# Varying the loops of a nanobody against phosphopantetheine adenylyltransferase

The target was phosphopantetheine adenylyltransferase from Cyanobacteriota: MTAAIALFGTSADPPTVGHGSILRWLGDRFEGVVVWVADNPFKQHRAPLPHRAAMMERAIADVRNPRVVLHQEFSRPRTVETLALVAARWPDRPLVLAVGTDVVGQIPSWYRAAEVLQRAELLVMPRAGVSLSPETVAQLEALGGKLHWASAEVPPVSSTGYRDRGDRASVIPSVAAYIEREGLY

The starting nanobody, numbered sequentially along its chain, was: QVQLQESGGGLVQPGGSLRLSCAASGFTVSTYTMGWFRQAPGKEREFVAASSSRSGSTNYADSVKGRFTISTDNAKNTVYLQMNSLNSGDTAVYYCAASNFGLYATRFGDDYAYWGQGTQVTVSS

Predicted starting complex, target first:
Amino acid sequence: MTAAIALFGTSADPPTVGHGSILRWLGDRFEGVVVWVADNPFKQHRAPLPHRAAMMERAIADVRNPRVVLHQEFSRPRTVETLALVAARWPDRPLVLAVGTDVVGQIPSWYRAAEVLQRAELLVMPRAGVSLSPETVAQLEALGGKLHWASAEVPPVSSTGYRDRGDRASVIPSVAAYIEREGLY
Amino acid sequence: QVQLQESGGGLVQPGGSLRLSCAASGFTVSTYTMGWFRQAPGKEREFVAASSSRSGSTNYADSVKGRFTISTDNAKNTVYLQMNSLNSGDTAVYYCAASNFGLYATRFGDDYAYWGQGTQVTVSS
């Protein structure tokens, strides 16, 4: 188990069994897993942030691992800002940013991307049907990125798939009950 | 094409020593996490030792800590397992494995993508 803190930010709109698989995998390998629900002002979130955070708490509870904790107080619009807050809280712990392959290619365009890569190493989380080109890997390494590759088996589900197709099997029962009670989606 | 070939297994008396070797081709051992696993008849495969040159970490199963040492020879592209103070509980087929999960010397077998064919170690009086 690594002494590094794993960092996992996600929209969680809603959180799916895929998120649960990622969190389980991280919780088995890291002494701490810091989760936050992202609030991207340029993205049309279907559920308000307080609801997405409440759903993520339920997904984390289902993992049943005390190493996996929601730290919504660290959520900021820019990842570099979140990393600075986490680094201030645990100044002696190495940071590892867990990102899906579908997101990794966007990192060079992030605000202060080189500083993000200076503050944290990357853990690439596989997603079915998505590959990372050698050119993208070289670009990240040229910015100072240090990449690691997870072996996680993630179910082929997505928040978009749940929202668009209503696939009820893609969310856990406690999240599904929350969605119905609050009238979300 | 990635290949791993173990050697050095055999019959040994209790208290004896063996050194296992794992020759790698198709990749550079210094850039991977290298691991040793074992499987006794009728038992699940279990973790023995791992080394990650990228992170500088090593990891050992509690049952072998202090008796076994994993090491690498980058010039030969080879990983070793030095096994000392062997006992009957060490009897198993030993497998070499490789992973590009580089953050630490992982003990989880599902982190390893490449596996050797195995070499038998038998400890008997």
């Amino acid at each position: 188990m690594t002494a590094a803190i794993a960092l996992f930010g996600t929209s969680a709109d809603p959180p799916t069994v895929g998120h649960g698989s990622i969190l389980r995998w991280l919780g088995d390998r890291f002494e701490g897993v810091v989760v936050w629900v992202a609030d991207n002002p340029f993205k049309q979130h279907r559920a308000p942030l307080p609801h997405r955070a409440a759903m993520m708490e339920r997904a984390i509870a289902d993992v049943r691992n005390p190493r996996v904790v929601l730290h919504q107080e660290f959520s900021r619009p820019r990842t570099v800002e979140t990393l600075a807050l986490v680094a201030a809280r645990w100044p002696d712990r190495p940071l590892v940013l867990a990102v899906g392959t579908d997101v990794v290619g966007q990192i060079p365009s992030w605000y202060r991307a080189a500083e993000v890569l200076q503050r944290a190493e990357l853990l690439v989380m596989p997603r079915a049907g998505v590959s990372l080109s050698p050119e993208t890997v070289a670009q990240l390494e040229a910015l100072g990125g240090k990449l690691h590759w997870a072996s996680a088996e993630v179910p082929p589900v997505s928040s978009t798939g749940y929202r668009d197709r209503g696939d009820r099997a893609s969310v856990i029962p406690s999240v599904a009950a929350y969605i119905e009670r609050e009238g979300l989606y | 094409q990635v290949q791993l070939q173990e050697s050095g297994g055999g019959l040994v008396q209790p208290g004896g020593s063996l050194r296992l070797s794992c020759a790698a081709s198709g990749f550079t051992v210094s850039t991977y996490t290298m691991g040793w696993f074992r499987q006794a008849p009728g038992k699940e495969r279990e973790f023995v030792a791992a080394s990650s040159s990228r992170s500088g970490s090593t990891n050992y199963a509690d049952s072998v800590k202090g008796r076994f040492t994993i090491s690498t020879d980058n010039a030969k592209n080879t990983v070793y397992l030095q096994m000392n103070s062997l006992n009957s509980g060490d009897t198993a087929v030993y497998y070499c494995a490789a992973s590009n999960f580089g953050l630490y010397a992982t003990r989880f077998g599902d982190d390893y993508a490449y596996w050797g064919q195995g070499t038998q170690v038998t400890v008997s009086s």

Every structure and outcome here was computed rather than measured.

## F to S at position 101, L to F at position 103

These two CDR3 changes gave a predicted loss against the starting design, which served as the first template. Binder F101 had rested against target W25 and L123, whereas serine only grazed H148. The bulkier F103 kept leucine's contacts with target V96 and H148 but traded F30 for A4 and E121. The nanobody shifted, moving its Y104 away from target M1 and T2 and onto F30.

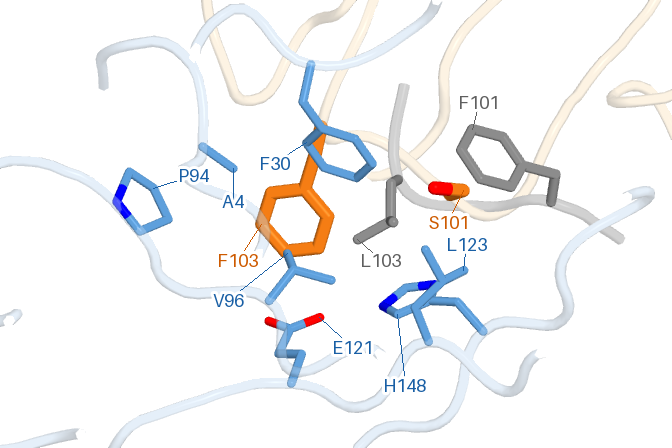
Binder F to S at 101 and L to F at 103 near target F30, V96, L123 and H148, with old side chains gray, new ones orange and target residues blue. Each close-up shows one of several predicted models, with close polar atoms joined by dashes; some don't hold up in repeat predictions, and the text doesn't count them.

## N to L at position 100, L to A at position 103

With leucine at 100 and alanine at 103, the modelled interface deteriorated sharply. In the template, N100 lay against target W149, and L103 sat among target F30, V96 and H148. The variant could not be placed reliably. Alanine may have been too short for that largely nonpolar patch, although either change could have been responsible.

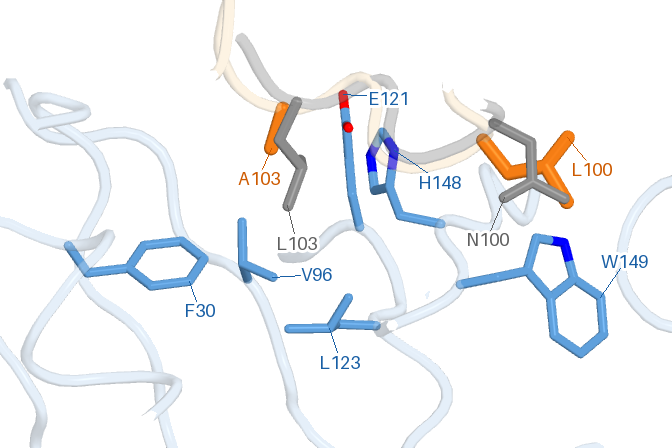
Binder N to L at 100 and L to A at 103, with target F30, V96, H148 and W149.

## N to R at position 100, D to E at position 110

The predicted effect of this CDR3 pair was strongly negative. Binder N100 had contacted target W149, and D110 had made a backbone hydrogen bond with target S151. No dependable pose emerged. Introducing a long, positive arginine was chemically more drastic than lengthening an acid, making position 100 the likelier cause.

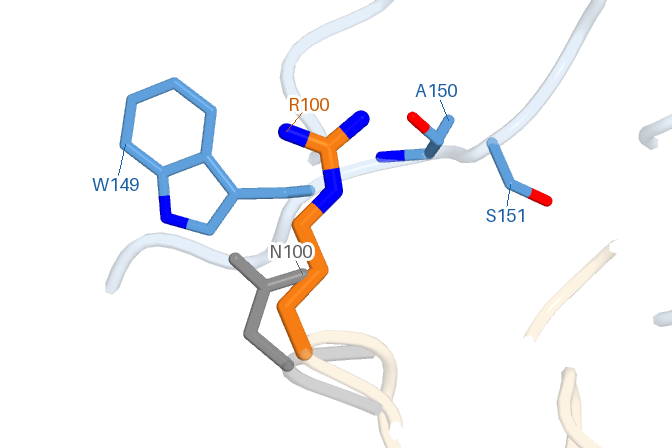
Binder N to R at 100, laid onto the template's pose beside target W149, A150 and S151.

## Y to S at position 104, F to L at position 108

Removing both CDR3 rings brought a large predicted loss. Binder Y104 had leaned on target M1, T2 and R29, and binder F108 on D28 and R29. Aromatic rings offer broad surfaces for an arginine to lie against, and losing two around R29 may be why the variant found no convincing binding position.

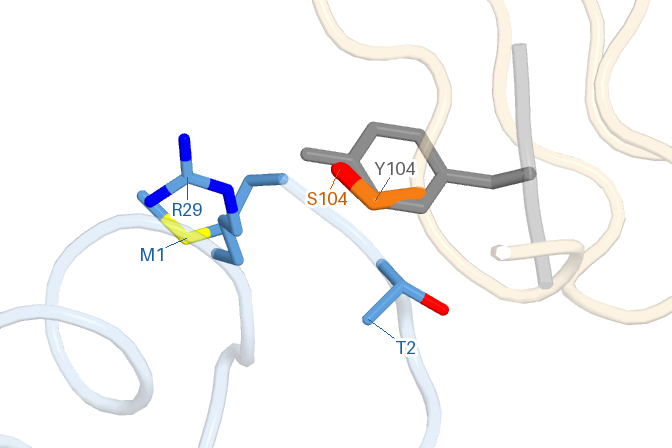
Binder Y to S at 104, with target M1, T2 and R29.

## F to E at position 101, Y to F at position 104

The modelled interaction became much weaker with this pair, and its geometry was uncertain. Binder Y104, beside target M1, T2 and R29, lost only a hydroxyl. Glutamate at 101, however, put a charge where a ring had met the hydrophobic target residues W25 and L123, which was plausibly the greater cost.

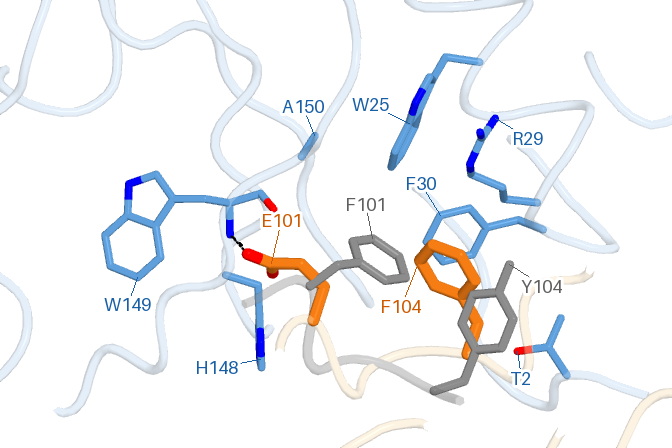
Binder F to E at 101 and Y to F at 104, with target T2, W25, R29 and F30.

## R to D at position 54, L to R at position 103

Reversing a charge in CDR2 while adding one in CDR3 had a strongly negative predicted effect. Binder R54 had only brushed target L147 and H148, while L103 was seated against F30, V96 and H148. Arginine probably suited that greasy patch poorly, but there was no reliable pose, and the charge reversal may also have mattered.

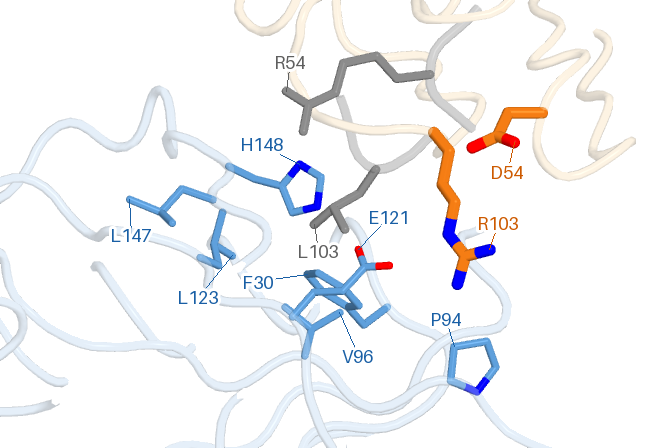
Binder R to D at 54 and L to R at 103, with target F30, V96, E121 and H148.

## F to S at position 101, A to V at position 105

With serine at 101 and valine at 105, the modelled interface improved, and this variant became the template. Binder S101 gave up the ring's contacts with target W25 and L123 and lightly touched H148. V105 just reached target R29, where alanine had made no lasting contact.

The nanobody also shifted. Its Y104 left target M1 and gained W25 and F30, while its N100 lost W149 and its L103 lost F30. Shrinking residue 101 may have let Y104 take over the aromatic patch. Yet the same serine had accompanied a loss alongside F103, so its value apparently depended on its neighbours, and neither change could be credited alone.

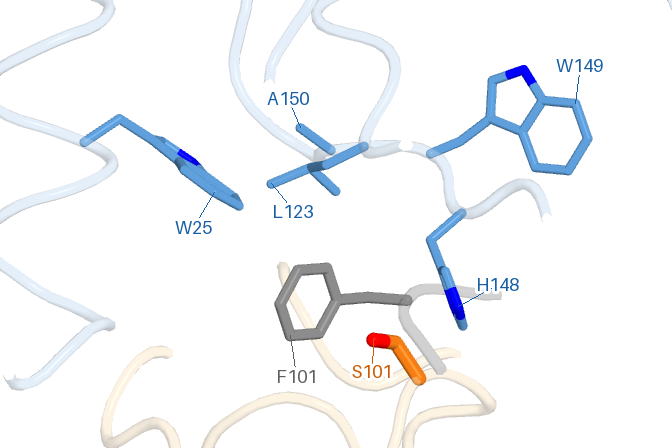
Binder F to S at 101, with target W25, L123 and H148.

## S to G at position 57, T to N at position 106

A large predicted loss against the new template followed these changes. In CDR2, binder S57 had skimmed target A3 and E31, and glycine made no persistent contact. In CDR3, N106 touched target R29 as faintly as threonine had. Such small contact differences did not explain the size of the loss.

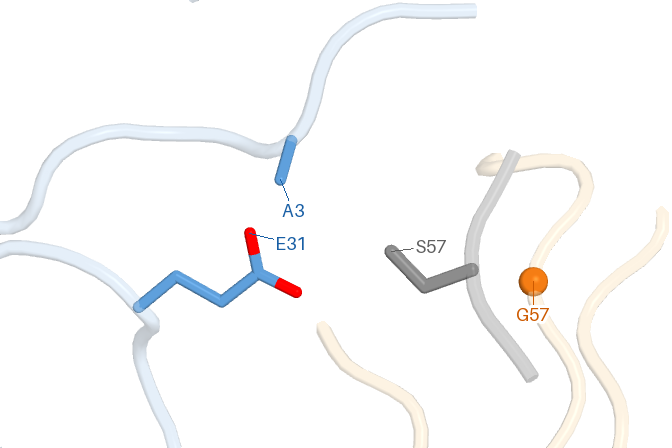
Binder S to G at 57, with target A3 and E31.

## S to F at position 101, L to G at position 103

Restoring phenylalanine at 101 with glycine at 103 made the modelled interaction far weaker. Binder S101 had been at the edge of target H148, with L103 pressed against V96 and H148. The variant had no trustworthy pose. Glycine removed the leucine side chain and may have loosened the loop, and the returning ring evidently did not compensate.

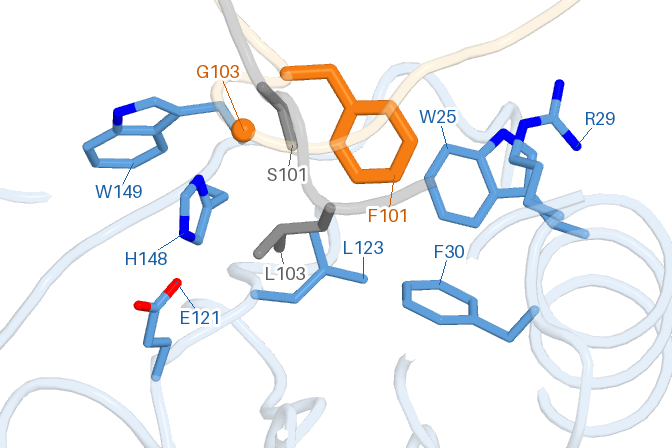
Binder S to F at 101 and L to G at 103, with target W25, F30, L123 and H148.

## S to V at position 55, D to E at position 110

This pair produced a predicted gain, and both changes were carried into the template. In CDR2, binder S55 had shared a backbone-to-backbone hydrogen bond with target A3, whereas valine made only light contacts along M1 to A4. In CDR3, D110 had hardly reached target S151, but E110 settled against it and formed a salt bridge with target R29. Binder D111 also gained packing against R29.

Glutamate's extra methylene plausibly brought its charge within reach of the arginine. Valine's contribution was not separated, however, and E110 had not rescued the earlier variant containing R100.

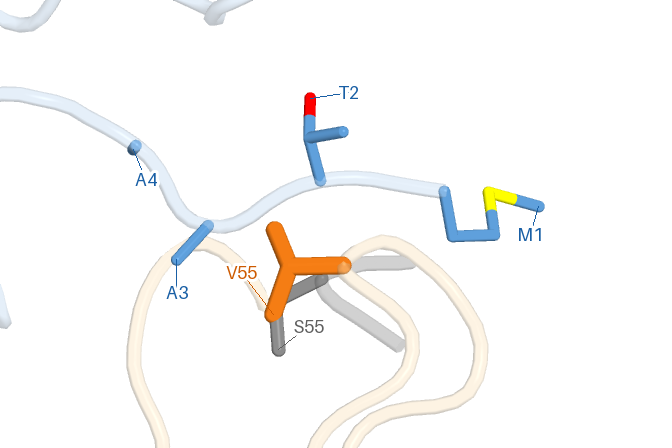
Binder S to V at 55, with target M1, T2, A3 and A4.

## S to E at position 53, S to N at position 99

The predicted effect of these changes was neutral, and the template stayed. Binder residue 53, in CDR2, grazed target M1 as either serine or glutamate, while residue 99, in CDR3, had no regular partner in either form. A hydrogen bond that the template now made between its S101 and target H148 disappeared without evident cost.

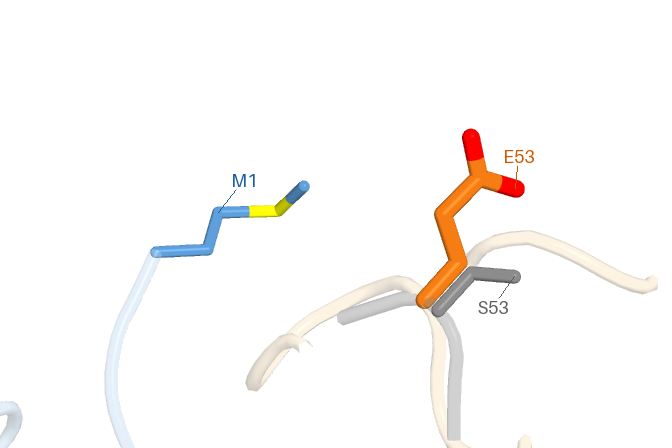
Binder S to E at 53, with target M1.

## S to N at position 99, A to N at position 113

Two new asparagines in CDR3 left the modelled interaction about as strong as before, and neither was kept. Both positions lacked steady target contacts before and after. Elsewhere, binder V55 gained packing against target A3, and binder S101 again lost its hydrogen bond to H148, suggesting that this bond was dispensable.

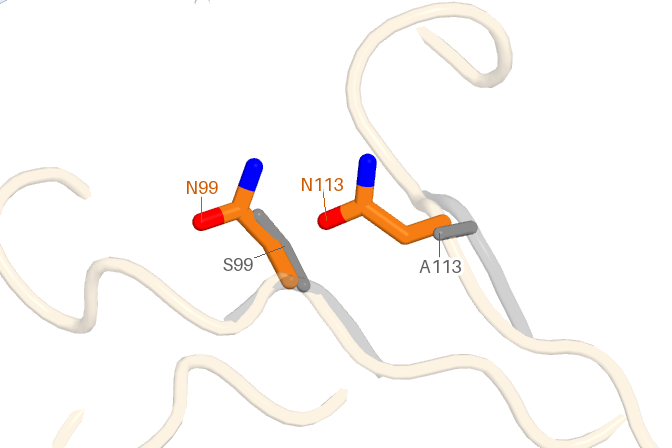
Binder S to N at 99 and A to N at 113, with no target residue near enough to draw.

## V to R at position 55, N to D at position 100

The modelled interface deteriorated when these two charges were introduced. Binder R55 exchanged valine's light contacts at the target's N terminus for packing against P94 and a salt bridge with E121. D100, like asparagine, only brushed target H148. Meanwhile, binder S101 lost its hydrogen bond to H148 and binder E110 its packing against S151. A new salt bridge was therefore no guarantee of a predicted gain.

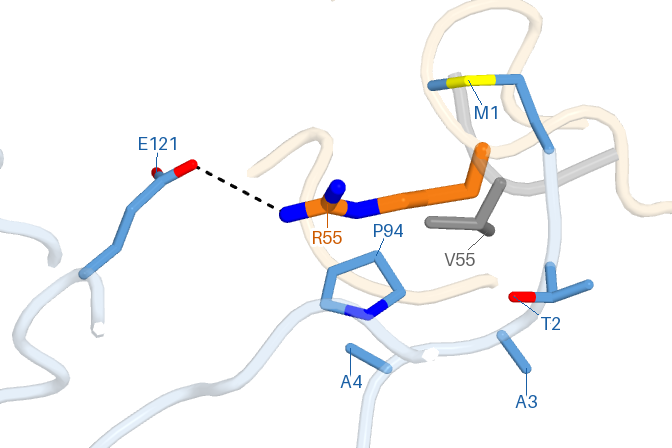
Binder V to R at 55, with target M1 to A4, P94 and E121.

## S to F at position 101, Y to F at position 104

Phenylalanine at both positions brought no clear predicted gain or loss, so the template was retained. Binder F101 replaced serine's hydrogen bond to target H148 with packing across F30, V96, L123 and H148. F104 held on to target R29 and F30 but lost W25, and binder L103 swapped H148 for P94.

The new and lost contacts may have balanced. The tyrosine hydroxyl was not essential in this setting, which cast further suspicion on E101 in the earlier variant containing F104.

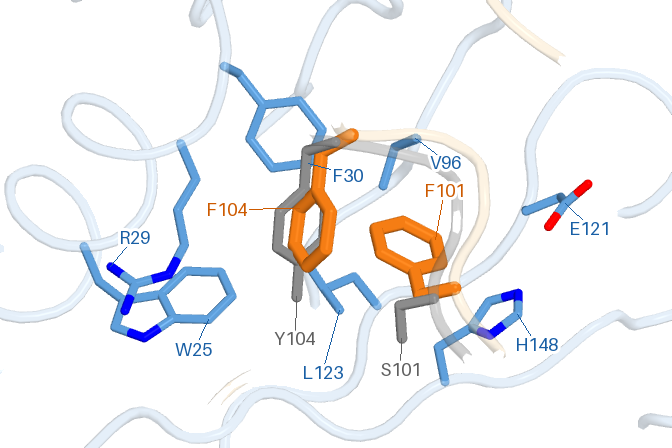
Binder S to F at 101 and Y to F at 104, with target W25, R29, F30, V96, L123 and H148.

## S to Y at position 53, Y to E at position 104

Here the predicted loss was large, and the nanobody could not be positioned with confidence. Its S53 had scarcely met target M1, whereas Y104 had nestled among target W25, R29 and F30. Even with an arginine nearby, glutamate probably could not replace a ring in that aromatic setting, though the added bulk at 53 may have contributed.

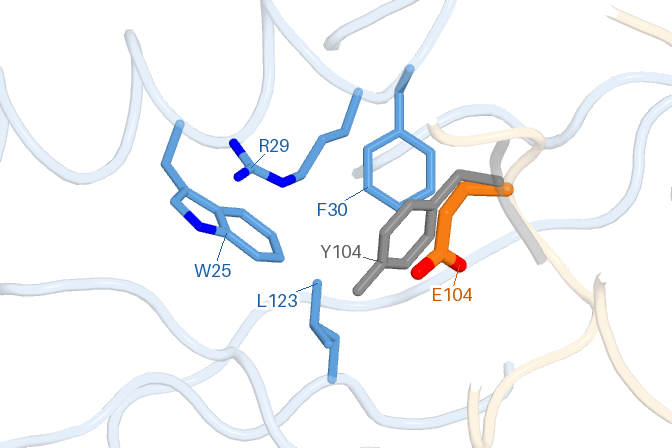
Binder Y to E at 104, with target W25, R29, F30 and L123.

## L to R at position 103, F to I at position 108

These CDR3 changes made the modelled interaction much weaker and left no credible pose. Binder L103 had contacted target V96, E121 and H148, and F108 had covered target D28 and R29. Arginine at 103 again accompanied a large loss despite the nearby E121, and branched isoleucine may have been a poor substitute for the flat ring at 108.

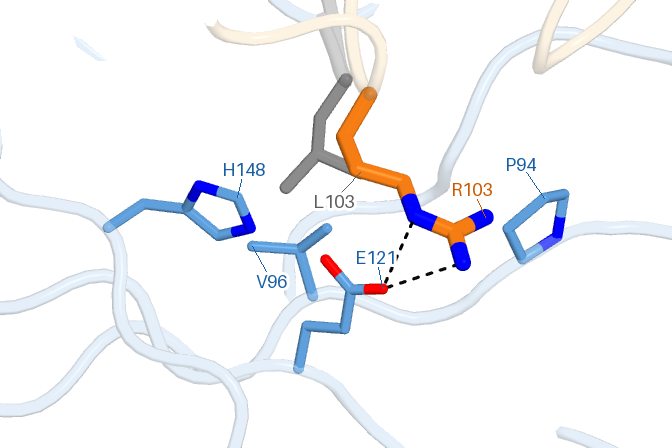
Binder L to R at 103, with target P94, V96, E121 and H148.

## The final design and what the predictions favored

The best design carried S to V at position 55, F to S at position 101, A to V at position 105 and D to E at position 110: QVQLQESGGGLVQPGGSLRLSCAASGFTVSTYTMGWFRQAPGKEREFVAASSSRVGSTNYADSVKGRFTISTDNAKNTVYLQMNSLNSGDTAVYYCAASNSGLYVTRFGEDYAYWGQGTQVTVSS

It represented a large predicted gain over the start, with moderate confidence in the modelled interface.

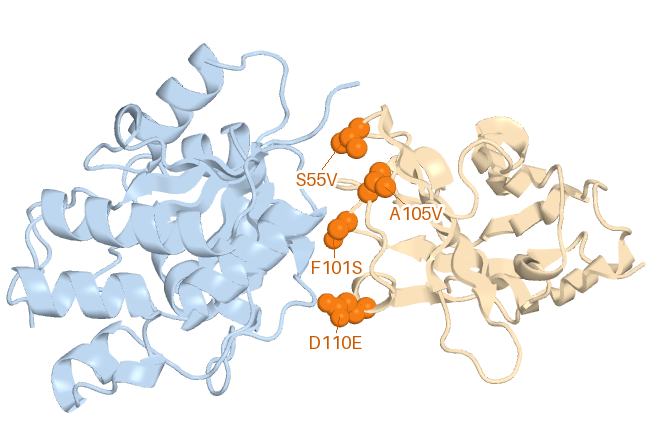
The whole final complex, with the target pale blue, the binder pale orange and side chains that differ from the start as orange spheres.

CDR3 carried most of the interface, with CDR2 adding a salt bridge from binder R54 to target E121. Because changes always came in pairs, the preferences at individual positions remained inferences.

The predictions favored surrounding target R29 with rings and acids. That meant an aromatic residue at binder position 104 against W25, R29 and F30, phenylalanine at 108 against D28 and R29, and glutamate at 110 with aspartate at 111, both bridging to R29 and contacting S151. They also favored a medium-sized hydrophobic leucine at 103, against target V96 and H148. Binder position 101 accepted serine or phenylalanine depending on its neighbours, and valine was accommodated at 55 and 105.

The predictions argued against charges at binder positions 101, 103 and 104, shrinking or enlarging L103, and removing the rings at 104 and 108. They also counselled caution with N100, whose replacements all appeared in losing variants, and with S57 and T106, where a paired change brought a large predicted loss despite only faint contacts with the target.